# Mutating a minibinder against a Leptonema DUF4279 protein

The surface this binder covers is mostly β-sheet, with an exposed tryptophan and phenylalanine, a strand edge available for backbone pairing, and a polar loop alongside. It belongs to a DUF4279 domain-containing protein from Leptonema. Nothing here is measured: all structures and outcomes are computed predictions.

Target sequence: MSESTGWAVFLIQGRNLSTEQLESALHMKPDFLREGRDGMRHWQLNSRLSGRHSINEHVEDLLKRLLPVRKAVRSLPAGLEARFICSVITRNISRGSFELPGNLLLLIGSLQCVLEVHFDVTED

Starting binder, 66 residues: MNEERLRVVLVNDDGIVMNHEPPPSPEALRRRARELGLKPGVADEEGYARPVSMEEAERVLEAILR

Modelled complex:
Amino acid sequence: MSESTGWAVFLIQGRNLSTEQLESALHMKPDFLREGRDGMRHWQLNSRLSGRHSINEHVEDLLKRLLPVRKAVRSLPAGLEARFICSVITRNISRGSFELPGNLLLLIGSLQCVLEVHFDVTED
Amino acid sequence: MNEERLRVVLVNDDGIVMNHEPPPSPEALRRRARELGLKPGVADEEGYARPVSMEEAERVLEAILR
């Protein structure tokens, strides 16, 4: 059982992002797309887990989909950047933490992805 | 109906979809948004997602559930 709770997503972003090019390279369609700030396009995968799961479980599920195409993720066209975004949710406290096991950190690094972490405090 | 095949989702402050499990009711949608600190959004069939007001998200959800 992971010691953290929240969400994780995988995001490719860039201004000249082509969904057709990414589908050809990655052999998958995105779960979500968005035109972000400054014309930045987002290509996103979410874990397929439902309900309440740890951040570690979400990362593991994403890695199952991404490791078969690791070379393509490492070789994205110029201008595209890949990252994992982990959102840590805490309740009624201003400080939180989460842990990723070393093996997950190594696998994320092997994809040459940025790891971005958000901490959000919610109140009842 | 004239509703498209939209999905109701929950997004963070940057509009990134964080939770996409379909809510079973408008009340569940409001509860999840509050509990997770997320905002409502809608996504189309291709996955293009945008934030919307809670009122609009509830209307879309009611149309989907009808």
């Amino acid at each position: 059982m992971s010691e953290s709770t929240g969400w994780a997503v995988f995001l490719i972003q860039g201004r000249n992002l082509s969904t057709e090019q990414l589908e050809s390279a990655l052999h998958m369609k995105p779960d979500f797309l968005r035109e972000g700030r400054d014309g930045m396009r987002h290509w996103q995968l979410n874990s397929r887990l439902s309900g309440r799961h740890s951040i570690n479980e979400h990362v593991e599920d994403l890695l199952k989909r991404l490791l078969p195409v690791r070379k393509a993720v490492r070789s994205l066209p110029a201008g595209l950047e890949a990252r994992f975004i982990c959102s840590v949710i805490t309740r009624n406290i201003s400080r939180g933490s989460f842990e990723l096991p070393g093996n997950l950190l190594l696998l994320i690094g092997s994809l040459q992805c940025v790891l971005e972490v958000h901490f959000d405090v919610t109140e009842d | 109906m004239n509703e498209e095949r939209l999905r109701v989702v929950l997004v963070n402050d940057d509009g990134i979809v964080m939770n996409h499990e379909p809510p079973p009711s408008p009340e569940a949608l409001r509860r999840r948004a509050r509990e997770l600190g997320l905002k409502p959004g809608v996504a189309d069939e291709e996955g293009y997602a945008r934030p919307v007001s809670m009122e609009e998200a509830e209307r879309v959800l009611e149309a989907i559930l009808r």

Binder residues 47–49 pair with the target strand at L33. A binder loop spanning positions 14–21 crosses the sheet, placing V17 and H20 on target F32, and M18 and N19 on target W7. Each variant is made from the current lead, meaning the best design so far, beginning with this one.

## H20→I and R34→E

Under H20→I and R34→E, the predicted interface becomes neither stronger nor weaker, so the starting design stays. Binder H20 rests on target F32 and N46 and hydrogen-bonds to the S47 backbone, whereas isoleucine finds no lasting partner. Binder position 34 contributes little either way. New packing elsewhere, binder I16 on target V9 and binder L36 on target I89, may offset the loss.

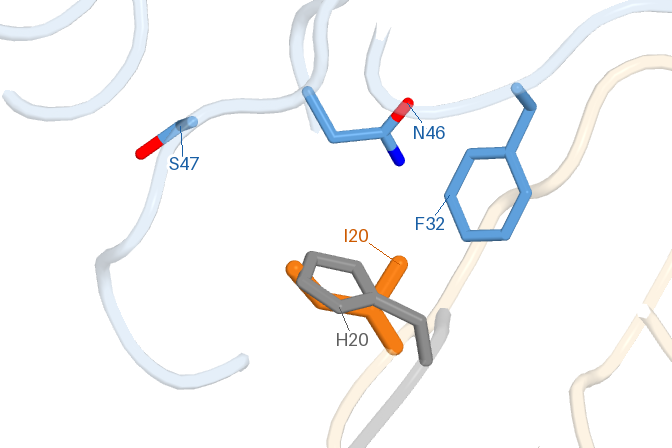
H20→I near target F32, N46 and S47, with the old side chain gray, the new one orange and target residues blue. Throughout, dashed lines are the polar contacts of just the one model drawn; the text follows the consensus of the predictions, so the two can differ.

## R7→E, D14→S, R34→M and Y48→F

Together, R7→E, D14→S, R34→M and Y48→F are predicted to render the binder less potent. Phenylalanine still covers target L33 but lacks the hydroxyl to bond with target R41. Binder E7 only grazes target F32, and binder S14 loses a backbone hydrogen bond to target R34. Any of these losses could contribute.

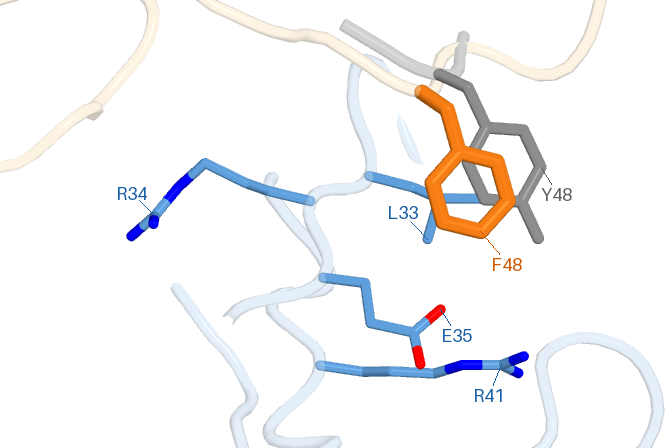
Y48→F beside target L33, R34 and R41.

## M18→L

One would expect the M18→L variant to bind more tightly, and it becomes the current lead. Methionine lies against target W7 and V9. Leucine lies against target W7 and S87 and adds a backbone hydrogen bond to W7. Its shorter, less flexible side chain may seat the loop better while keeping a nonpolar surface against the indole ring.

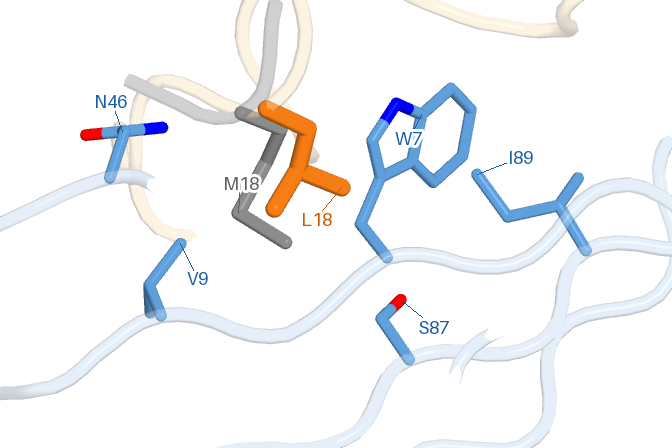
M18→L among target W7, V9 and S87.

## N2→P and N19→D

N2→P with N19→D yields a binder predicted to grip more firmly, and both mutations carry forward. Binder D19 settles onto target W7, which asparagine only brushes in the preceding lead. Position 2 has no stable target contact before or after. That makes D19 the likelier contributor, although neither mutation is tested alone.

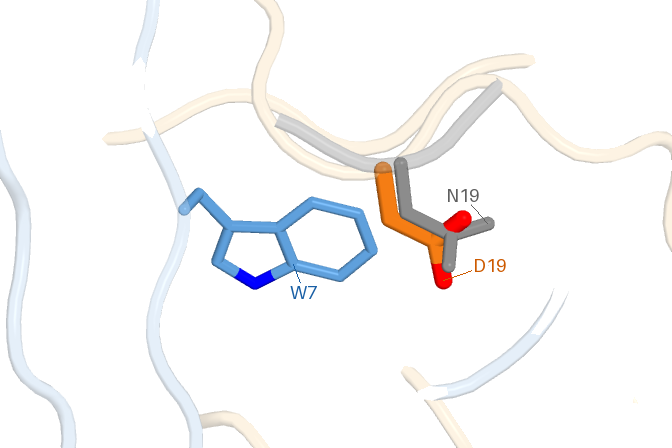
N19→D next to target W7.

## R7→Q, P26→V, G41→A and A49→V

R7→Q, P26→V, G41→A and A49→V are predicted to improve binding, and all four join the current lead. Binder V49 keeps the backbone pairing with target L33 and also reaches target F32, where binder Q7 preserves the arginine's packing. Valine suits both a strand and an aromatic neighbor. Binder V26 and A41 make no consistent target contact but might help the fold, so the credit cannot be divided.

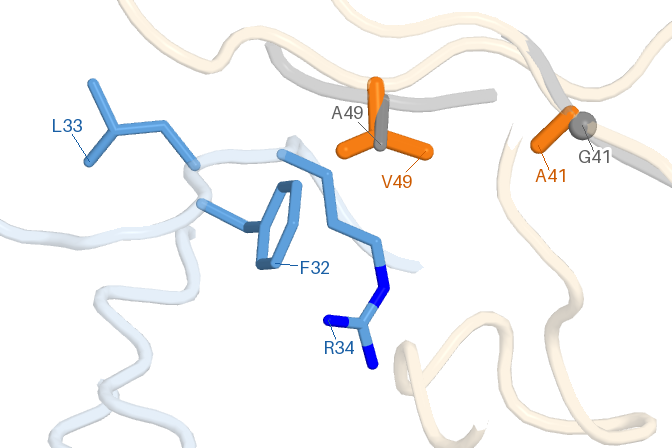
A49→V and G41→A, shown with target F32, L33 and R34.

## G15→S and A43→Q

Between the current lead and the variant with G15→S and A43→Q, the better predicted binder is the lead. Serine leans on target R34, but the backbone hydrogen bonds to that arginine from binder positions 14 and 15 both disappear. Glutamine stays on target F32 and bonds to the target D31 backbone, while binder Q7 loses its hold on F32. The new contacts apparently do not repay the losses.

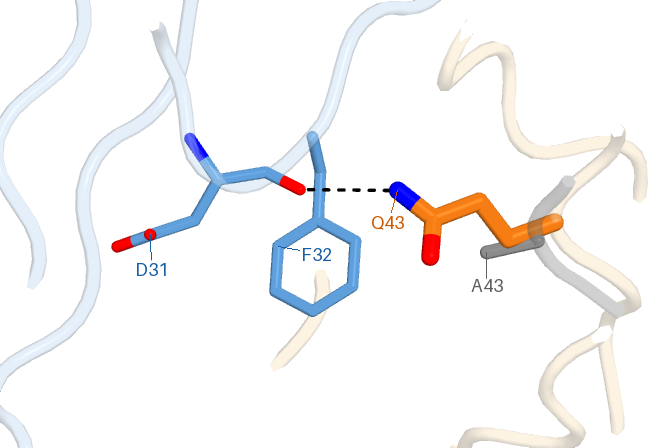
A43→Q beside target D31 and F32.

## G15→E

With G15→E, the modelled interface is about as strong as before, and the mutation is not kept. Glutamate packs against target R34 and forms a salt bridge with it, replacing glycine's backbone hydrogen bond. This looks like an even trade, plausibly because pairing two charges costs them some favorable contact with water.

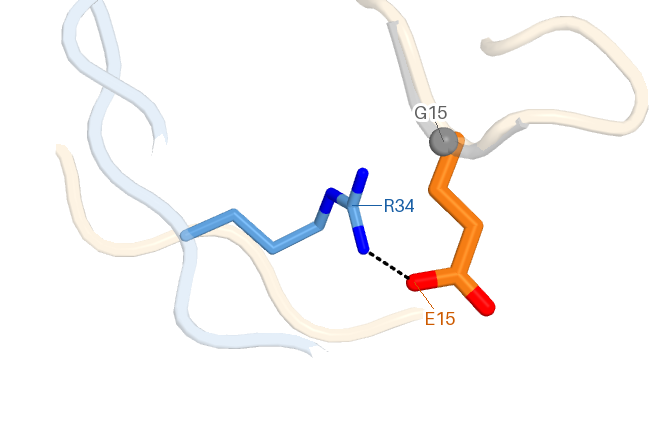
G15→E next to target R34.

## Q7→M and V17→A

Q7→M and V17→A are expected to leave the binder less potent. Both positions still touch target F32, and alanine retains the backbone bonds to target Q44 and N46. However, binder G15, L18 and E21 lose their hydrogen bonds to target R34, W7 and G51, respectively. Some new contacts form, but the smaller side chain at 17 may let the loop shift unfavorably.

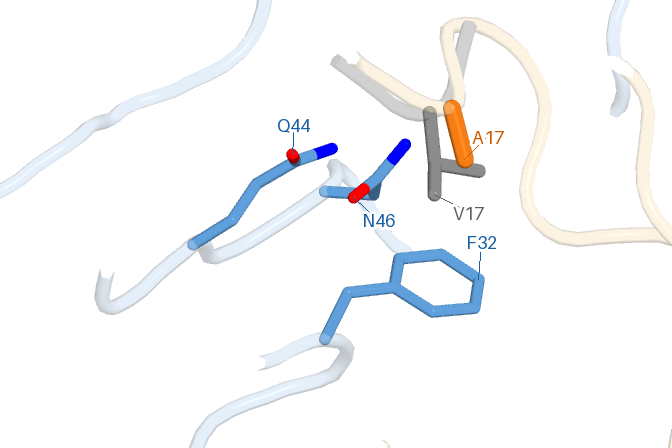
V17→A near target F32, Q44 and N46.

## Q7→M and V17→W

One would expect the variant with Q7→M and V17→W to bind far more weakly than the current lead. It has no reliable modelled placement, so its contacts cannot be read. Because the previous variant also carries M7, the further drop points to tryptophan, probably too bulky for valine's place against target F32.

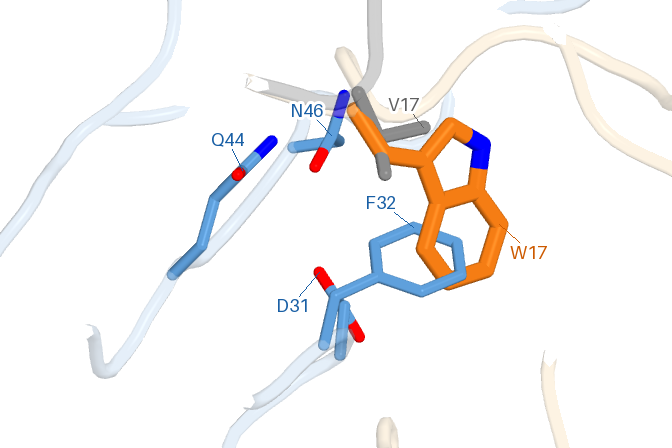
V17→W laid onto the earlier design's pose, with target F32, Q44 and N46.

## L18→Y, D19→E, E21→K and G47→Q

L18→Y, D19→E, E21→K and G47→Q yield a binder with a far looser predicted grip. Tyrosine gains hydrogen bonds to target S87 and N46 but gives up the backbone bond to target W7. In the current lead, binder D19 forms a salt bridge with target R52, which E19 fails to reproduce. Binder K21 loses the bond to target G51. Binder Q47 keeps its strand pairing, so the loop changes are the likelier cause.

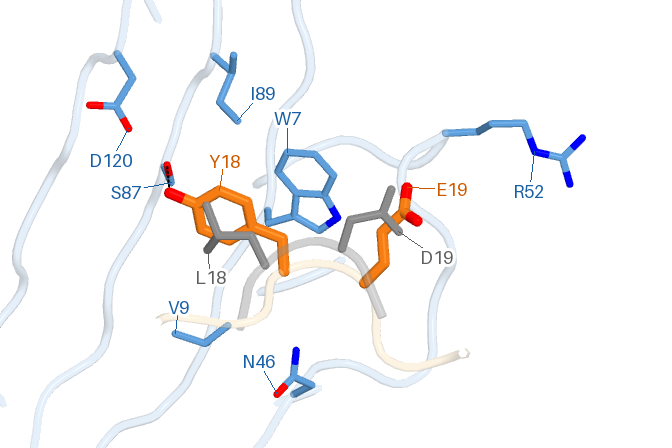
L18→Y and D19→E among target W7, N46, R52 and S87.

## V17→Y and Y48→W

V17→Y with Y48→W is predicted to impair binding severely. Tyrosine keeps valine's contacts, and tryptophan extends from target L33 onto target R34 and R41. Nearby, binder G15 loses its bond to target R34, while binder D19 and H20 lift off target W7 and F32. A large ring at 17 may be displacing its loop neighbors.

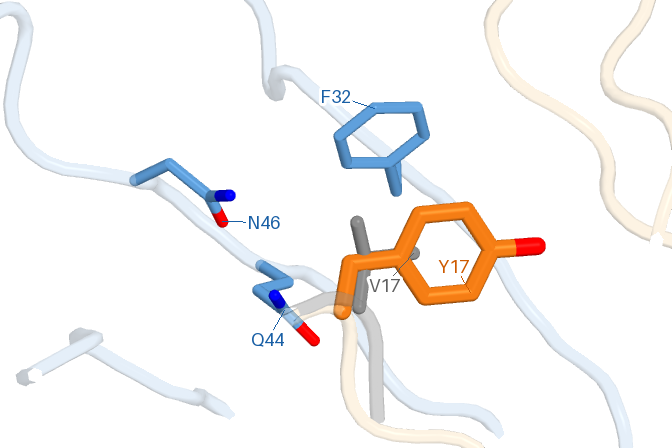
V17→Y beside target F32, Q44 and N46.

## I16→V, L18→I, E21→L and G37→S

Set against the variant with I16→V, L18→I, E21→L and G37→S, the current lead is by far the better predicted binder. Binder I18 keeps target W7 but loses target S87, and binder L21 exchanges the bond to target G51 for packing on S50. Binder V16 gains contact with target I85, while position 37 stays marginal. These modest changes do not explain so large a drop.

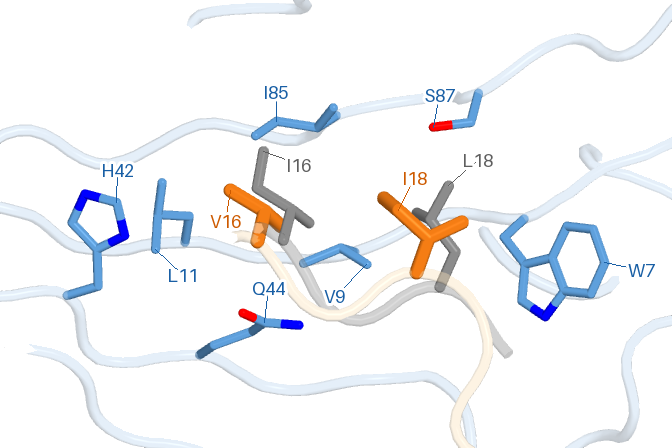
L18→I and I16→V near target W7, V9, I85 and S87.

## V17→N, L18→Y, E21→L and G47→Y

Under V17→N, L18→Y, E21→L and G47→Y, the computed interface becomes far weaker, and no trustworthy bound arrangement emerges. Putting polar asparagine where valine meets target F32 could be costly, as could enlarging the side chain on target W7, but there are no dependable contacts to check either idea.

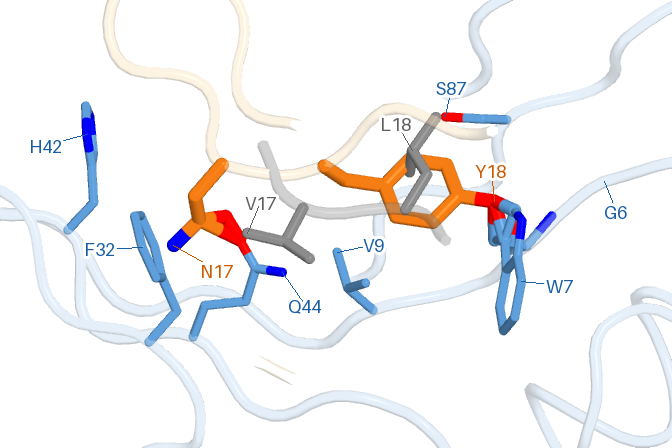
L18→Y and V17→N, shown with target W7, F32, Q44 and S87.

## V17→I, L18→V, G47→N and Y48→E

V17→I, L18→V, G47→N and Y48→E are predicted to render the binder less potent. Isoleucine adds packing on target Q44, asparagine reaches target D31, and glutamate forms a salt bridge with target R41. Against that, binder V18 no longer reaches target S87 and binder E21 loses its bond to target G51. Extra contacts evidently do not guarantee a better design.

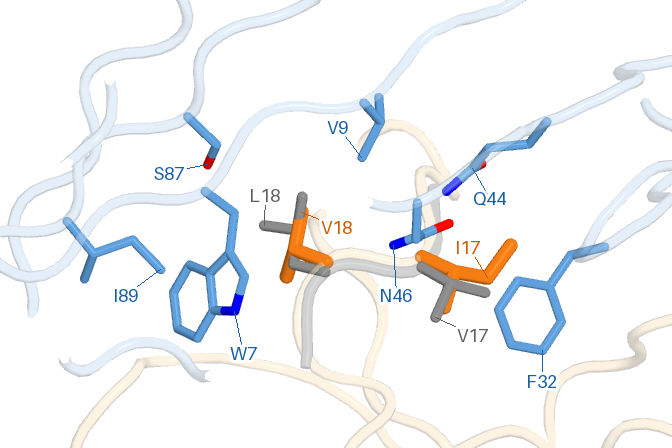
V17→I and L18→V among target W7, F32, Q44 and S87.

## D14→W, V17→L, E35→Y and G47→W

One would expect the variant with D14→W, V17→L, E35→Y and G47→W to bind much more weakly. Its position on the target is too uncertain to interpret. Binder E35 forms a salt bridge with target R91 in the current lead, which neutral tyrosine cannot replace, and the added bulk at all four sites may also interfere.

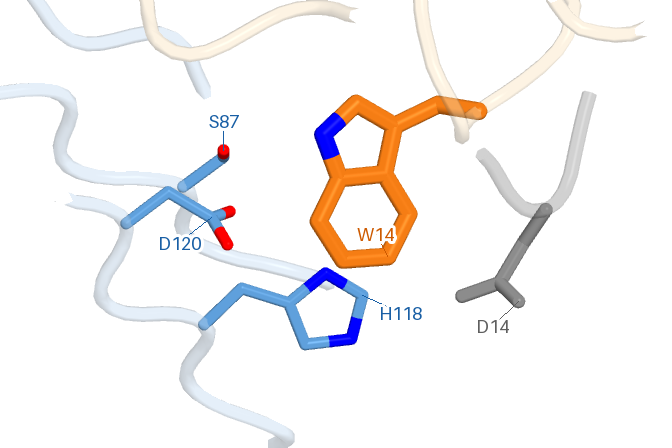
D14→W laid onto the earlier design's pose, with target S87, H118 and D120.

## I16→Q and H20→V

I16→Q with H20→V is expected to impair binding greatly. Valine stays on target F32 and N46 but cannot make histidine's hydrogen bond to the target S47 backbone. The earlier H20→I variant loses that bond without a net penalty, though in a different background. Suspicion therefore falls on glutamine, which brings a polar amide near target L11 and I85, but its faint contacts leave the cause uncertain.

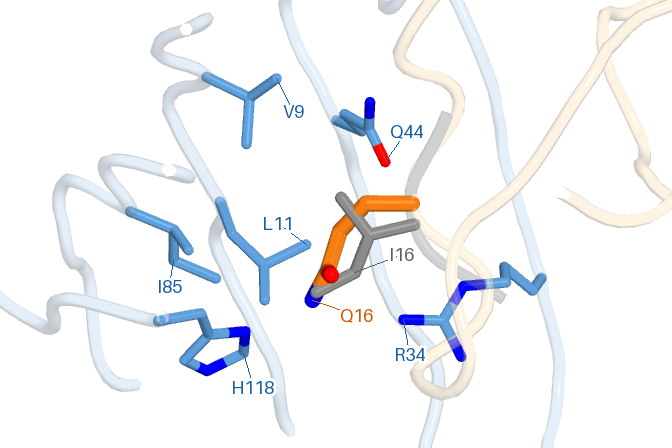
I16→Q near target V9, L11, Q44 and I85.

## I16→L and E21→F

I16→L and E21→F yield a binder predicted to hold the target less firmly. Leucine presses on target V9, Q44 and I85, which isoleucine only skims. Phenylalanine lies along target R48, L49 and S50 but forfeits the hydrogen bond to target G51. That exposed backbone may prefer a polar partner, though the two mutations are not separated.

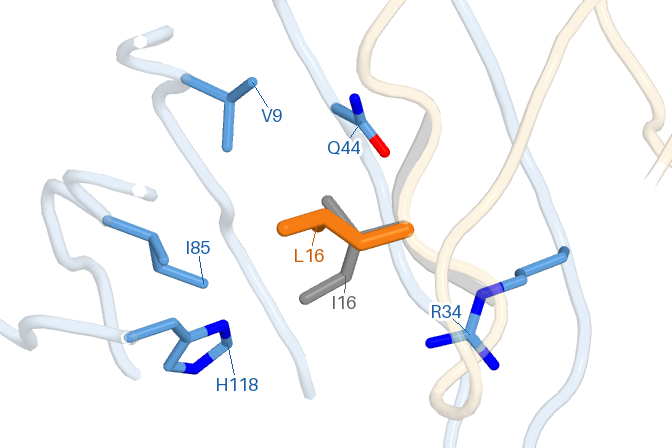
I16→L among target V9, Q44 and I85.

## D14→W

Of the current lead and the D14→W variant, neither is the clearly better predicted binder, so the lead stands. Tryptophan keeps the backbone bond to target R34 and adds packing on target H118, while binder N12 bonds to target H118 and D120. Polar contacts lost by binder H20, E21 and E35 may cancel those gains. W14 alone thus does not account for the earlier quadruple variant's drop.

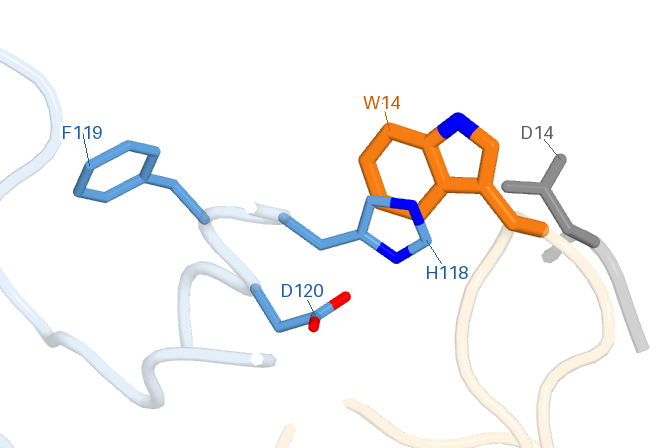
D14→W beside target H118, F119 and D120.

## L18→K

Under L18→K, the predicted interface becomes far weaker. Lysine hydrogen-bonds to target S87 and H118 and forms a salt bridge with target D120, but abandons both the packing and the backbone bond to target W7. Binder G15, E21 and E35 also lose hydrogen bonds. This single mutation suggests that polar contacts here cannot substitute for covering the tryptophan.

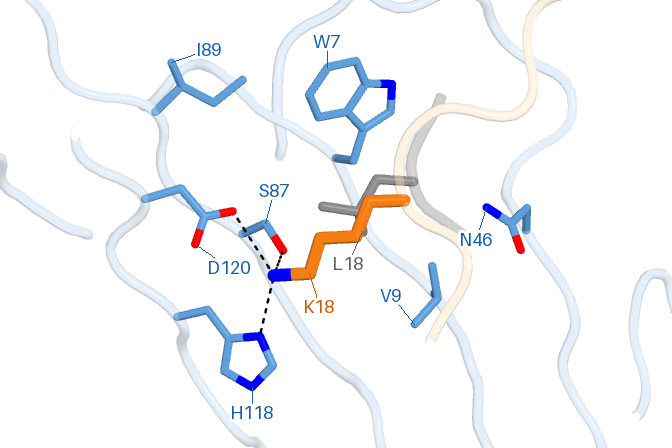
L18→K among target W7, S87, H118 and D120.

## The resulting design

The best design carries N2→P, R7→Q, M18→L, N19→D, P26→V, G41→A and A49→V. It is predicted to bind far better than the starting design, and its interface is modelled with confidence.

Final sequence: MPEERLQVVLVNDDGIVLDHEPPPSVEALRRRARELGLKPAVADEEGYVRPVSMEEAERVLEAILR

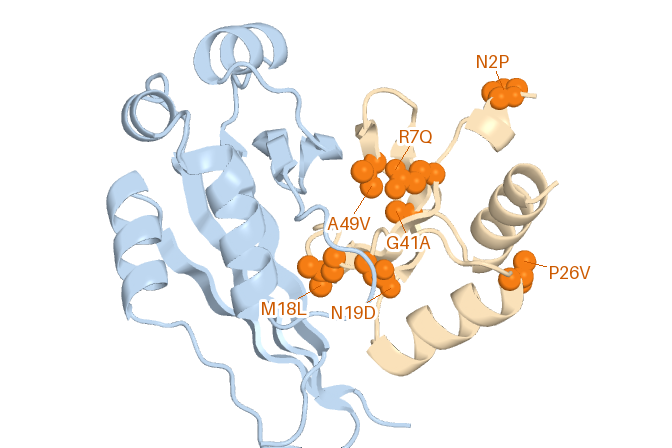
The whole final complex, with the target pale blue, the binder pale orange and side chains that differ from the start as orange spheres.

## What this target wants from a binder

The predictions favor compact nonpolar side chains on target W7 and F32, supported by backbone hydrogen bonds. Leucine at binder position 18 has the clearest support, as the only improvement isolated by a single mutation. Binder valines 9, 17 and 49 gather around target F32, while binder positions 47 and 49 pair with the target L33 backbone.

Around that center, the favored design is polar. Binder D19 and E35 pair with target R52 and R91, and binder H20 and E21 bond to the target backbone at S47 and G51. Binder positions 14 and 15, beside target R34, have some latitude, tolerating tryptophan and glutamate respectively.

The predictions argue against lysine at binder position 18 and large aromatics at 17. Every variant that replaces binder I16, V17 or L18 fares worse, although most carry other mutations too. The safer course is to preserve that stretch and avoid adding bulk or salt bridges at the expense of the loop's fit across the sheet.